A methionine on one strand of a bacterial ACT domain-containing protein lies in the middle of the site that this 64-residue minibinder is modelled to cover.

Target sequence: MPITQVSVAVENTPGKLLQITEVLEHENINIKGIMASSVLSPVQLHLIVDDPERAVNVLKSSGYAVETKEVIAVATPDHPGGFNAVLRPLTEAKINIDALYPFIMLRGHDAIVILDVDKIEEAKKVLKKHWVKTFGPEIYKS

Starting binder: SKIEVAIKQNADDIEKAKEEALEYGKMLANMLKGDDSDDYSIEIIQVVEAPNNTAFVILEIDLN

Predicted structure:
Amino acid sequence: MPITQVSVAVENTPGKLLQITEVLEHENINIKGIMASSVLSPVQLHLIVDDPERAVNVLKSSGYAVETKEVIAVATPDHPGGFNAVLRPLTEAKINIDALYPFIMLRGHDAIVILDVDKIEEAKKVLKKHWVKTFGPEIYKS
Amino acid sequence: SKIEVAIKQNADDIEKAKEEALEYGKMLANMLKGDDSDDYSIEIIQVVEAPNNTAFVILEIDLN
Repeated sequence: MPITQVSVAVENTPGKLLQITEVLEHENINIKGIMASSVLSPVQLHLIVDDPERAVNVLKSSGYAVETKEVIAVATPDHPGGFNAVLRPLTEAKINIDALYPFIMLRGHDAIVILDVDKIEEAKKVLKKHWVKTFGPEIYKS
Repeated sequence: SKIEVAIKQNADDIEKAKEEALEYGKMLANMLKGDDSDDYSIEIIQVVEAPNNTAFVILEIDLN
């Protein structure tokens, strides 16, 4: 099962993101990562949640425009330069990185970072070749 | 209650990218709080430069 990014367009006014968090919380869906890729109204938010299928259904039912995309969850060392171990192989393979954001980290472990890339199957092969640890939906419960 | 949020920016001018990301972080904090109080703090915890003139500015927003 892939890691699913849920993207939502939200009005840039006080409380509008709170409304989304409350909708998801009412359904016991936890947000594990957030990125904003456009901050003009409407704001384009990218979310990792622990139940993406239900999140999409609930958000659409609440009137939001929702899209999904497969993304990659990778381990990075929690020291300066840890991103280079991931980014350099992808750059050398000419893979574009459309989004990069943290996932909720386990205490005392490597950081988990979410990558949205344009050539996802190639990216997975490149990351595996370079010994970059990746994760599946098992991290939703961490 | 701390959250981490990435803001996508151009890497042409990293100092400008940081300044804009902080401004957008304040906007996101207000969107999260549901009021316009200044009862929050924002810190840049990392800047990650990526291909195609892109920088990801990772913020920590502490809502109190």

All structures and outcomes here are computed predictions, unverified by measurement. Each mutant alters the binder and is compared with the best design so far; only improvements carry forward.

Problem: Does phenylalanine 56 to leucine make the association less stable?

Solution: Yes, it is predicted to be far less stable. On the binder's third strand, the ring rests against target Met35 and the stretch from Ile97 to Leu100. Leucine, which gives no reliable binding arrangement, probably covers too little of that surface.

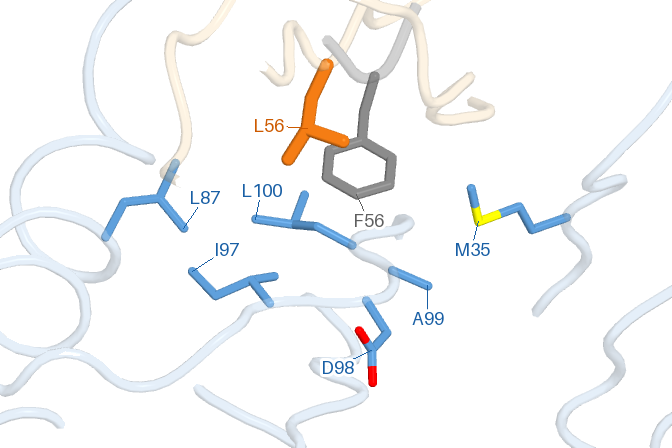
Phenylalanine 56 to leucine, with the old side chain gray, the new one orange, and target residues including Met35 and Leu100 blue. Throughout, dashed lines are the polar contacts of just the one model drawn; only those that persist from model to model count as bonds in the text.

Problem: Would alanine 6 to tryptophan be preferred for engaging the target?

Solution: No, the starting design is expected to bind far better. Binder Ala6, on the first strand, forms backbone hydrogen bonds with target Ile34 and Ala36 and touches Met35 and Tyr101. The mutant cannot be placed with confidence, suggesting that its bulk disrupts the strand pairing.

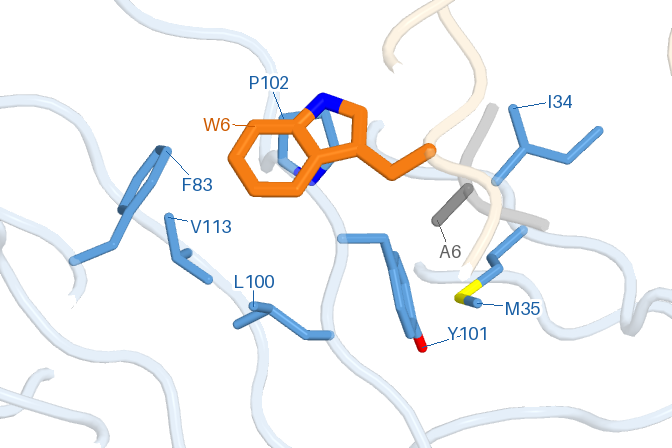
Alanine 6 to tryptophan, near target Ile34, Met35 and Tyr101.

Problem: What does glutamine 46 to serine do to affinity?

Solution: It sharply reduces predicted affinity. Glutamine reaches from the binder's second strand to target Phe83. Serine may be too short to meet that ring, though the mutant's placement is uncertain.

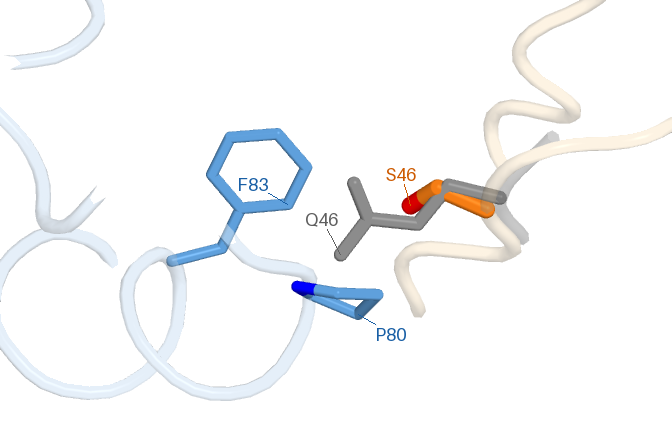
Glutamine 46 to serine, with target Pro80 and Phe83.

Problem: Is lysine 8 to tyrosine better, worse or the same for binding?

Solution: Far worse, as modelled. This first-strand lysine lies along target Met35 and Ser37, pairs its backbone with Ala36 and hydrogen-bonds to the backbone of Asp98. No convincing complex emerges with tyrosine, perhaps because a rigid ring cannot follow lysine's path.

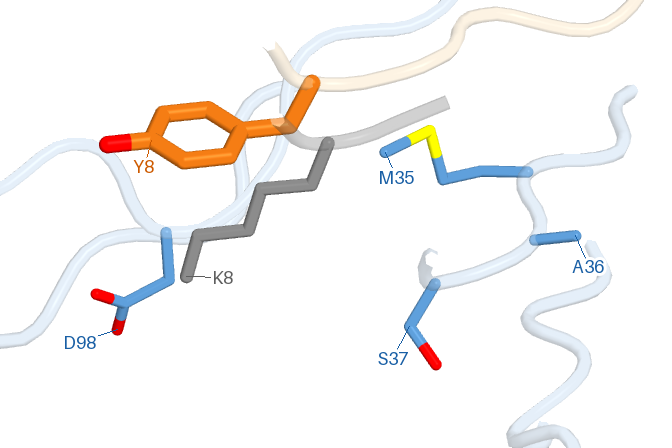
Lysine 8 to tyrosine, beside target Met35, Ser37 and Asp98.

Problem: Is phenylalanine 56 to tyrosine likely to reinforce the interaction?

Solution: No, it is predicted to undermine it badly, leaving the binder's position unresolved. Tyrosine adds only a hydroxyl, so the patch around target Met35 and Leu100 may lack room or a partner for a polar group.

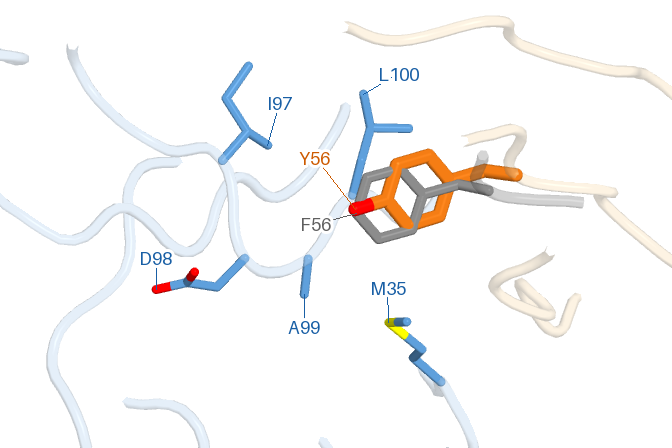
Phenylalanine 56 to tyrosine, with target Met35 and Ile97 through Leu100.

Problem: Which direction does binding move with alanine 6 to phenylalanine?

Solution: Steeply downward in the prediction, with no dependable placement. As with tryptophan, a ring probably cannot fit where alanine's methyl meets target Met35 and Tyr101.

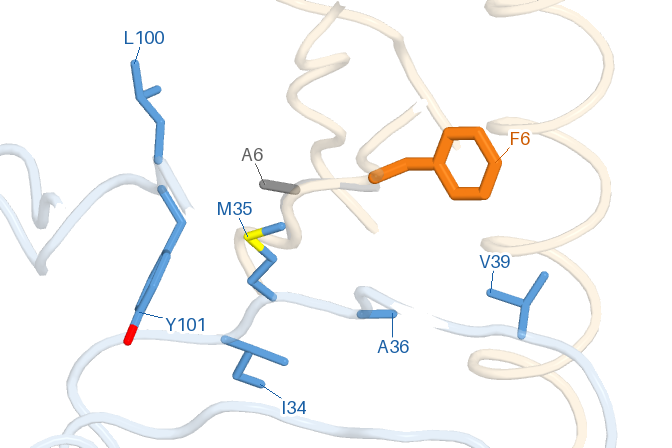
Alanine 6 to phenylalanine, laid onto the earlier design's pose near target Met35 and Tyr101.

Problem: Does methionine 31 to arginine make the association less stable?

Solution: Yes, computed stability falls a long way. From the binder's helix, methionine nestles among target Val10, Asn12, Leu17 and Val43, while its backbone hydrogen-bonds to Gly15 through Leu18. Arginine finds no clear fit, plausibly because this largely hydrophobic pocket disfavors a charge.

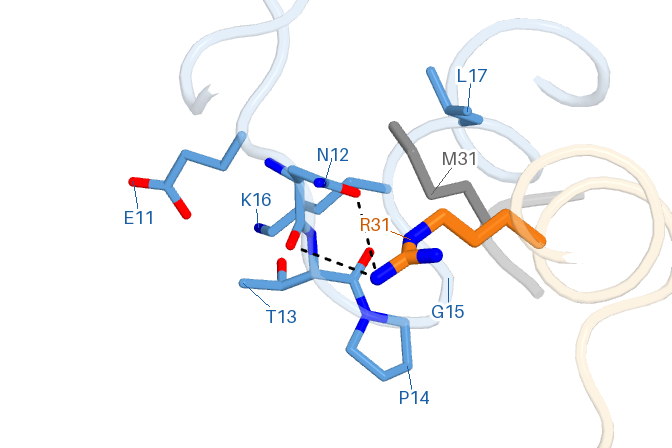
Methionine 31 to arginine, beside target Glu11 through Leu17.

Problem: Would lysine 8 to methionine be preferred over the best design so far?

Solution: No, lysine is predicted to bind better. Methionine keeps the contact with target Met35 but loses Ser37 and the hydrogen bonds to Ala36 and Asp98. A flexible chain seems to substitute better than tyrosine's ring, though it lacks lysine's polar tip.

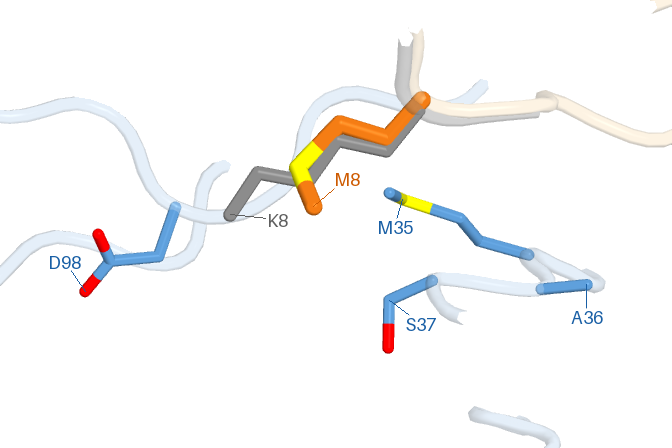
Lysine 8 to methionine, with target Met35, Ala36, Ser37 and Asp98.

Problem: What does isoleucine 7 to lysine do to affinity?

Solution: It greatly reduces modelled affinity and leaves the complex ill defined. This first-strand isoleucine only grazes target Ala36, so its contacts do not explain the loss.

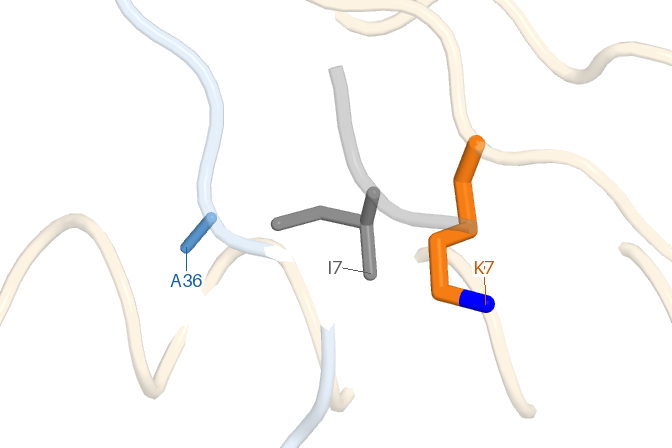
Isoleucine 7 to lysine, near target Ala36.

Problem: Is phenylalanine 56 to isoleucine better, worse or the same?

Solution: Far worse for predicted binding, with no trustworthy arrangement. Taken with leucine and tyrosine, this suggests that the surface between target Met35 and Leu100 needs something both flat and nonpolar.

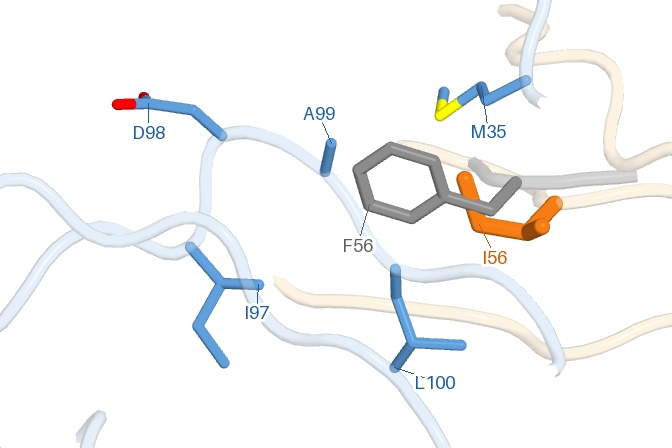
Phenylalanine 56 to isoleucine, against target Met35 and Ile97 through Leu100.

Problem: Is lysine 8 to valine likely to reinforce the interaction?

Solution: No, it is expected to weaken it severely, and the binder's placement becomes doubtful. Short, branched valine probably lacks the reach along target Met35 that lysine and methionine share.

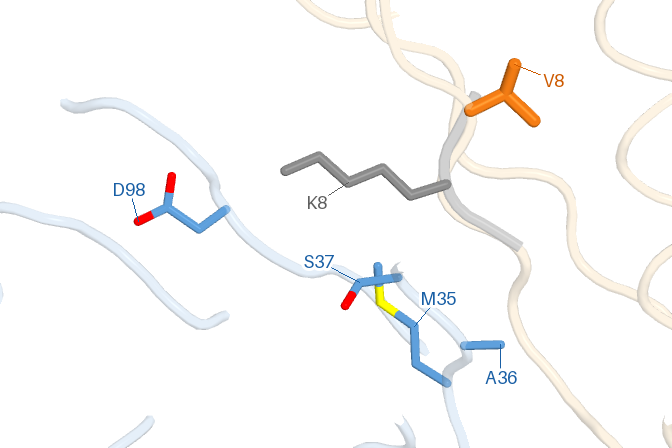
Lysine 8 to valine, laid onto the earlier design's pose beside target Met35 and Asp98.

Problem: Which direction does binding move with tyrosine 24 to aspartate?

Solution: Strongly upward in the prediction, making this mutant the best design so far. Both residues touch target Val39 from the binder's helix, so the contacts leave the gain unexplained. Smaller size or negative charge might contribute.

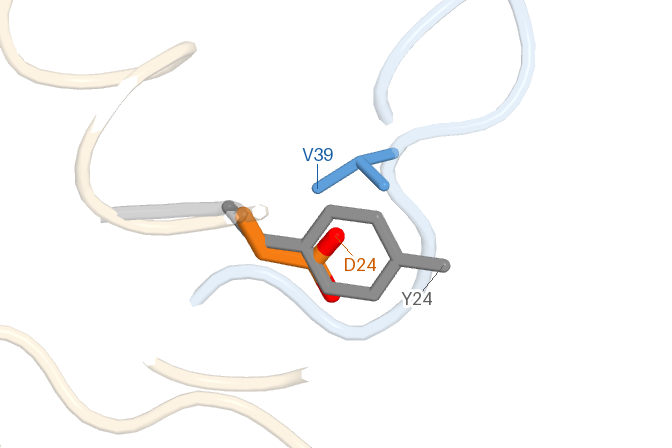
Tyrosine 24 to aspartate, beside target Val39.

Problem: With binder Asp24 in place, does isoleucine 7 to leucine make the association less stable?

Solution: No, predicted stability is about the same. Leucine sits against target Ala36, which isoleucine only brushed, but brings no clear benefit, so isoleucine stays. Given the earlier lysine result, hydrophobic character may matter more here than exact shape.

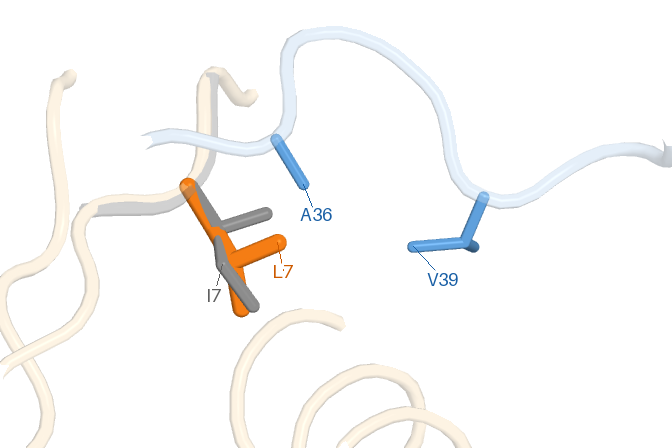
Isoleucine 7 to leucine, near target Ala36 and Val39.

Problem: Would threonine 54 to lysine be preferred for engaging the target?

Solution: Yes, it is predicted to bind better, and the mutation is kept. Threonine, on the binder's third strand, had no consistent target contact. Lysine hydrogen-bonds to the backbone of target Ile97 and forms a salt bridge with Asp98, so its length and positive charge probably account for the gain.

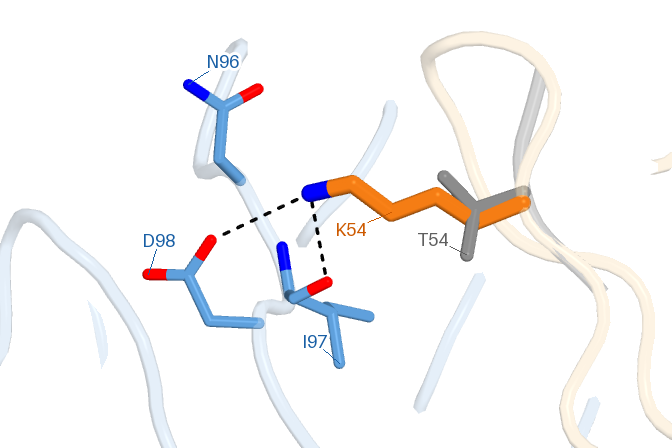
Threonine 54 to lysine, with target Asn96, Ile97 and Asp98.

Problem: What does methionine 27 to valine do to affinity?

Solution: It raises computed affinity, so valine joins Asp24 and Lys54 in the binder. Either side chain meets target Val39 from the helix. Meanwhile, binder Lys8 loses its hydrogen bond to target Asp98, and binder Met31 loses touch with target Val10. These contacts offer no clear reason for the improvement.

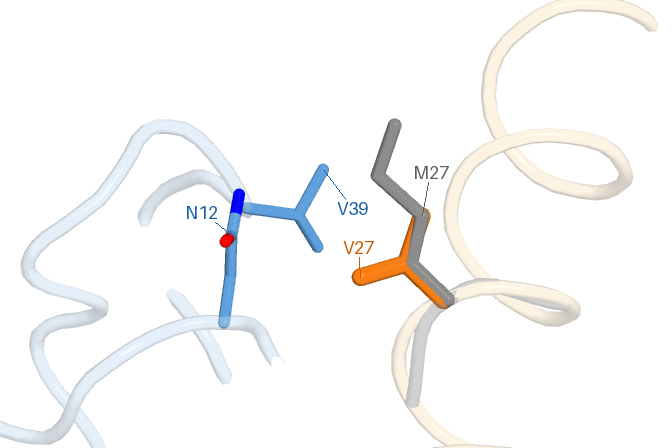
Methionine 27 to valine, near target Asn12 and Val39.

Problem: Is valine 5 to isoleucine better, worse or the same?

Solution: About the same for predicted binding, so valine stays. Both touch target Ile34 from the first strand. Binder Ile7 gains contact with target Ala36 and Ser38 while binder Leu28 loses target Ala36, shifts that may offset each other.

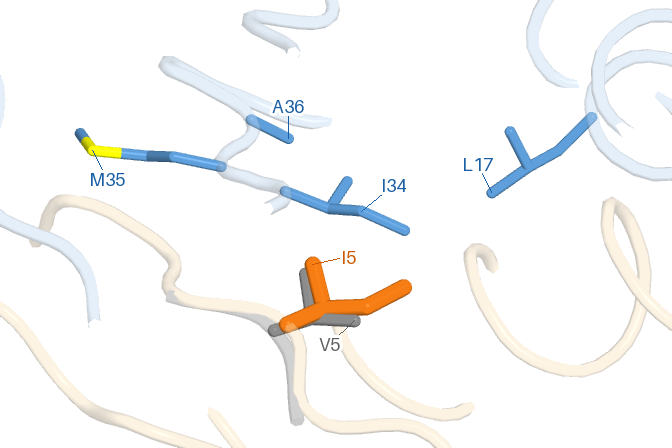
Valine 5 to isoleucine, with target Leu17 and Ile34 through Ala36.

The best design overall combines tyrosine 24 to aspartate, threonine 54 to lysine and methionine 27 to valine. It is predicted to bind far better than the start, with a confidently modelled interface.

Final sequence: SKIEVAIKQNADDIEKAKEEALEDGKVLANMLKGDDSDDYSIEIIQVVEAPNNKAFVILEIDLN

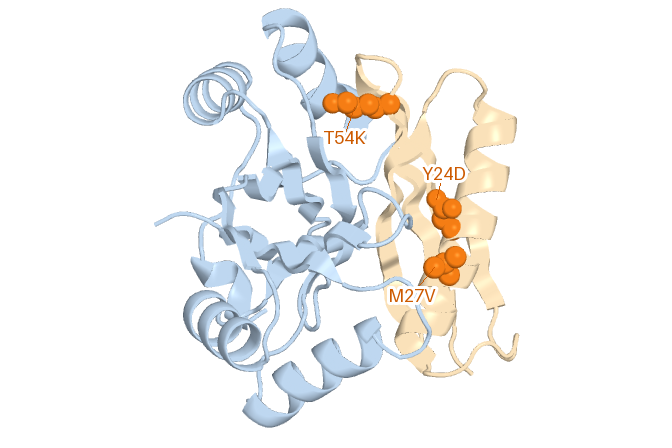
The final complex, with the target pale blue, the binder pale orange and side chains that differ from the start as orange spheres.

For this target, the predictions favor a binder strand paired with target Ile34 and Ala36, carrying a small alanine at position 6, a hydrophobic residue at 7 and a long, flexible lysine at 8. Around it, they favor binder Phe56 against target Met35 and Leu100, binder Met31 in the pocket by target Leu17, and binder Gln46 reaching target Phe83. They also prefer the compact Asp24 and Val27 on the binder's helix beside target Val39, and a positive binder Lys54 facing target Asp98.

On the binder, the predictions argue against rings at 6 or 8, methionine or valine at 8, positive charges at 7 or 31, a short serine at 46, and even close relatives of phenylalanine at 56.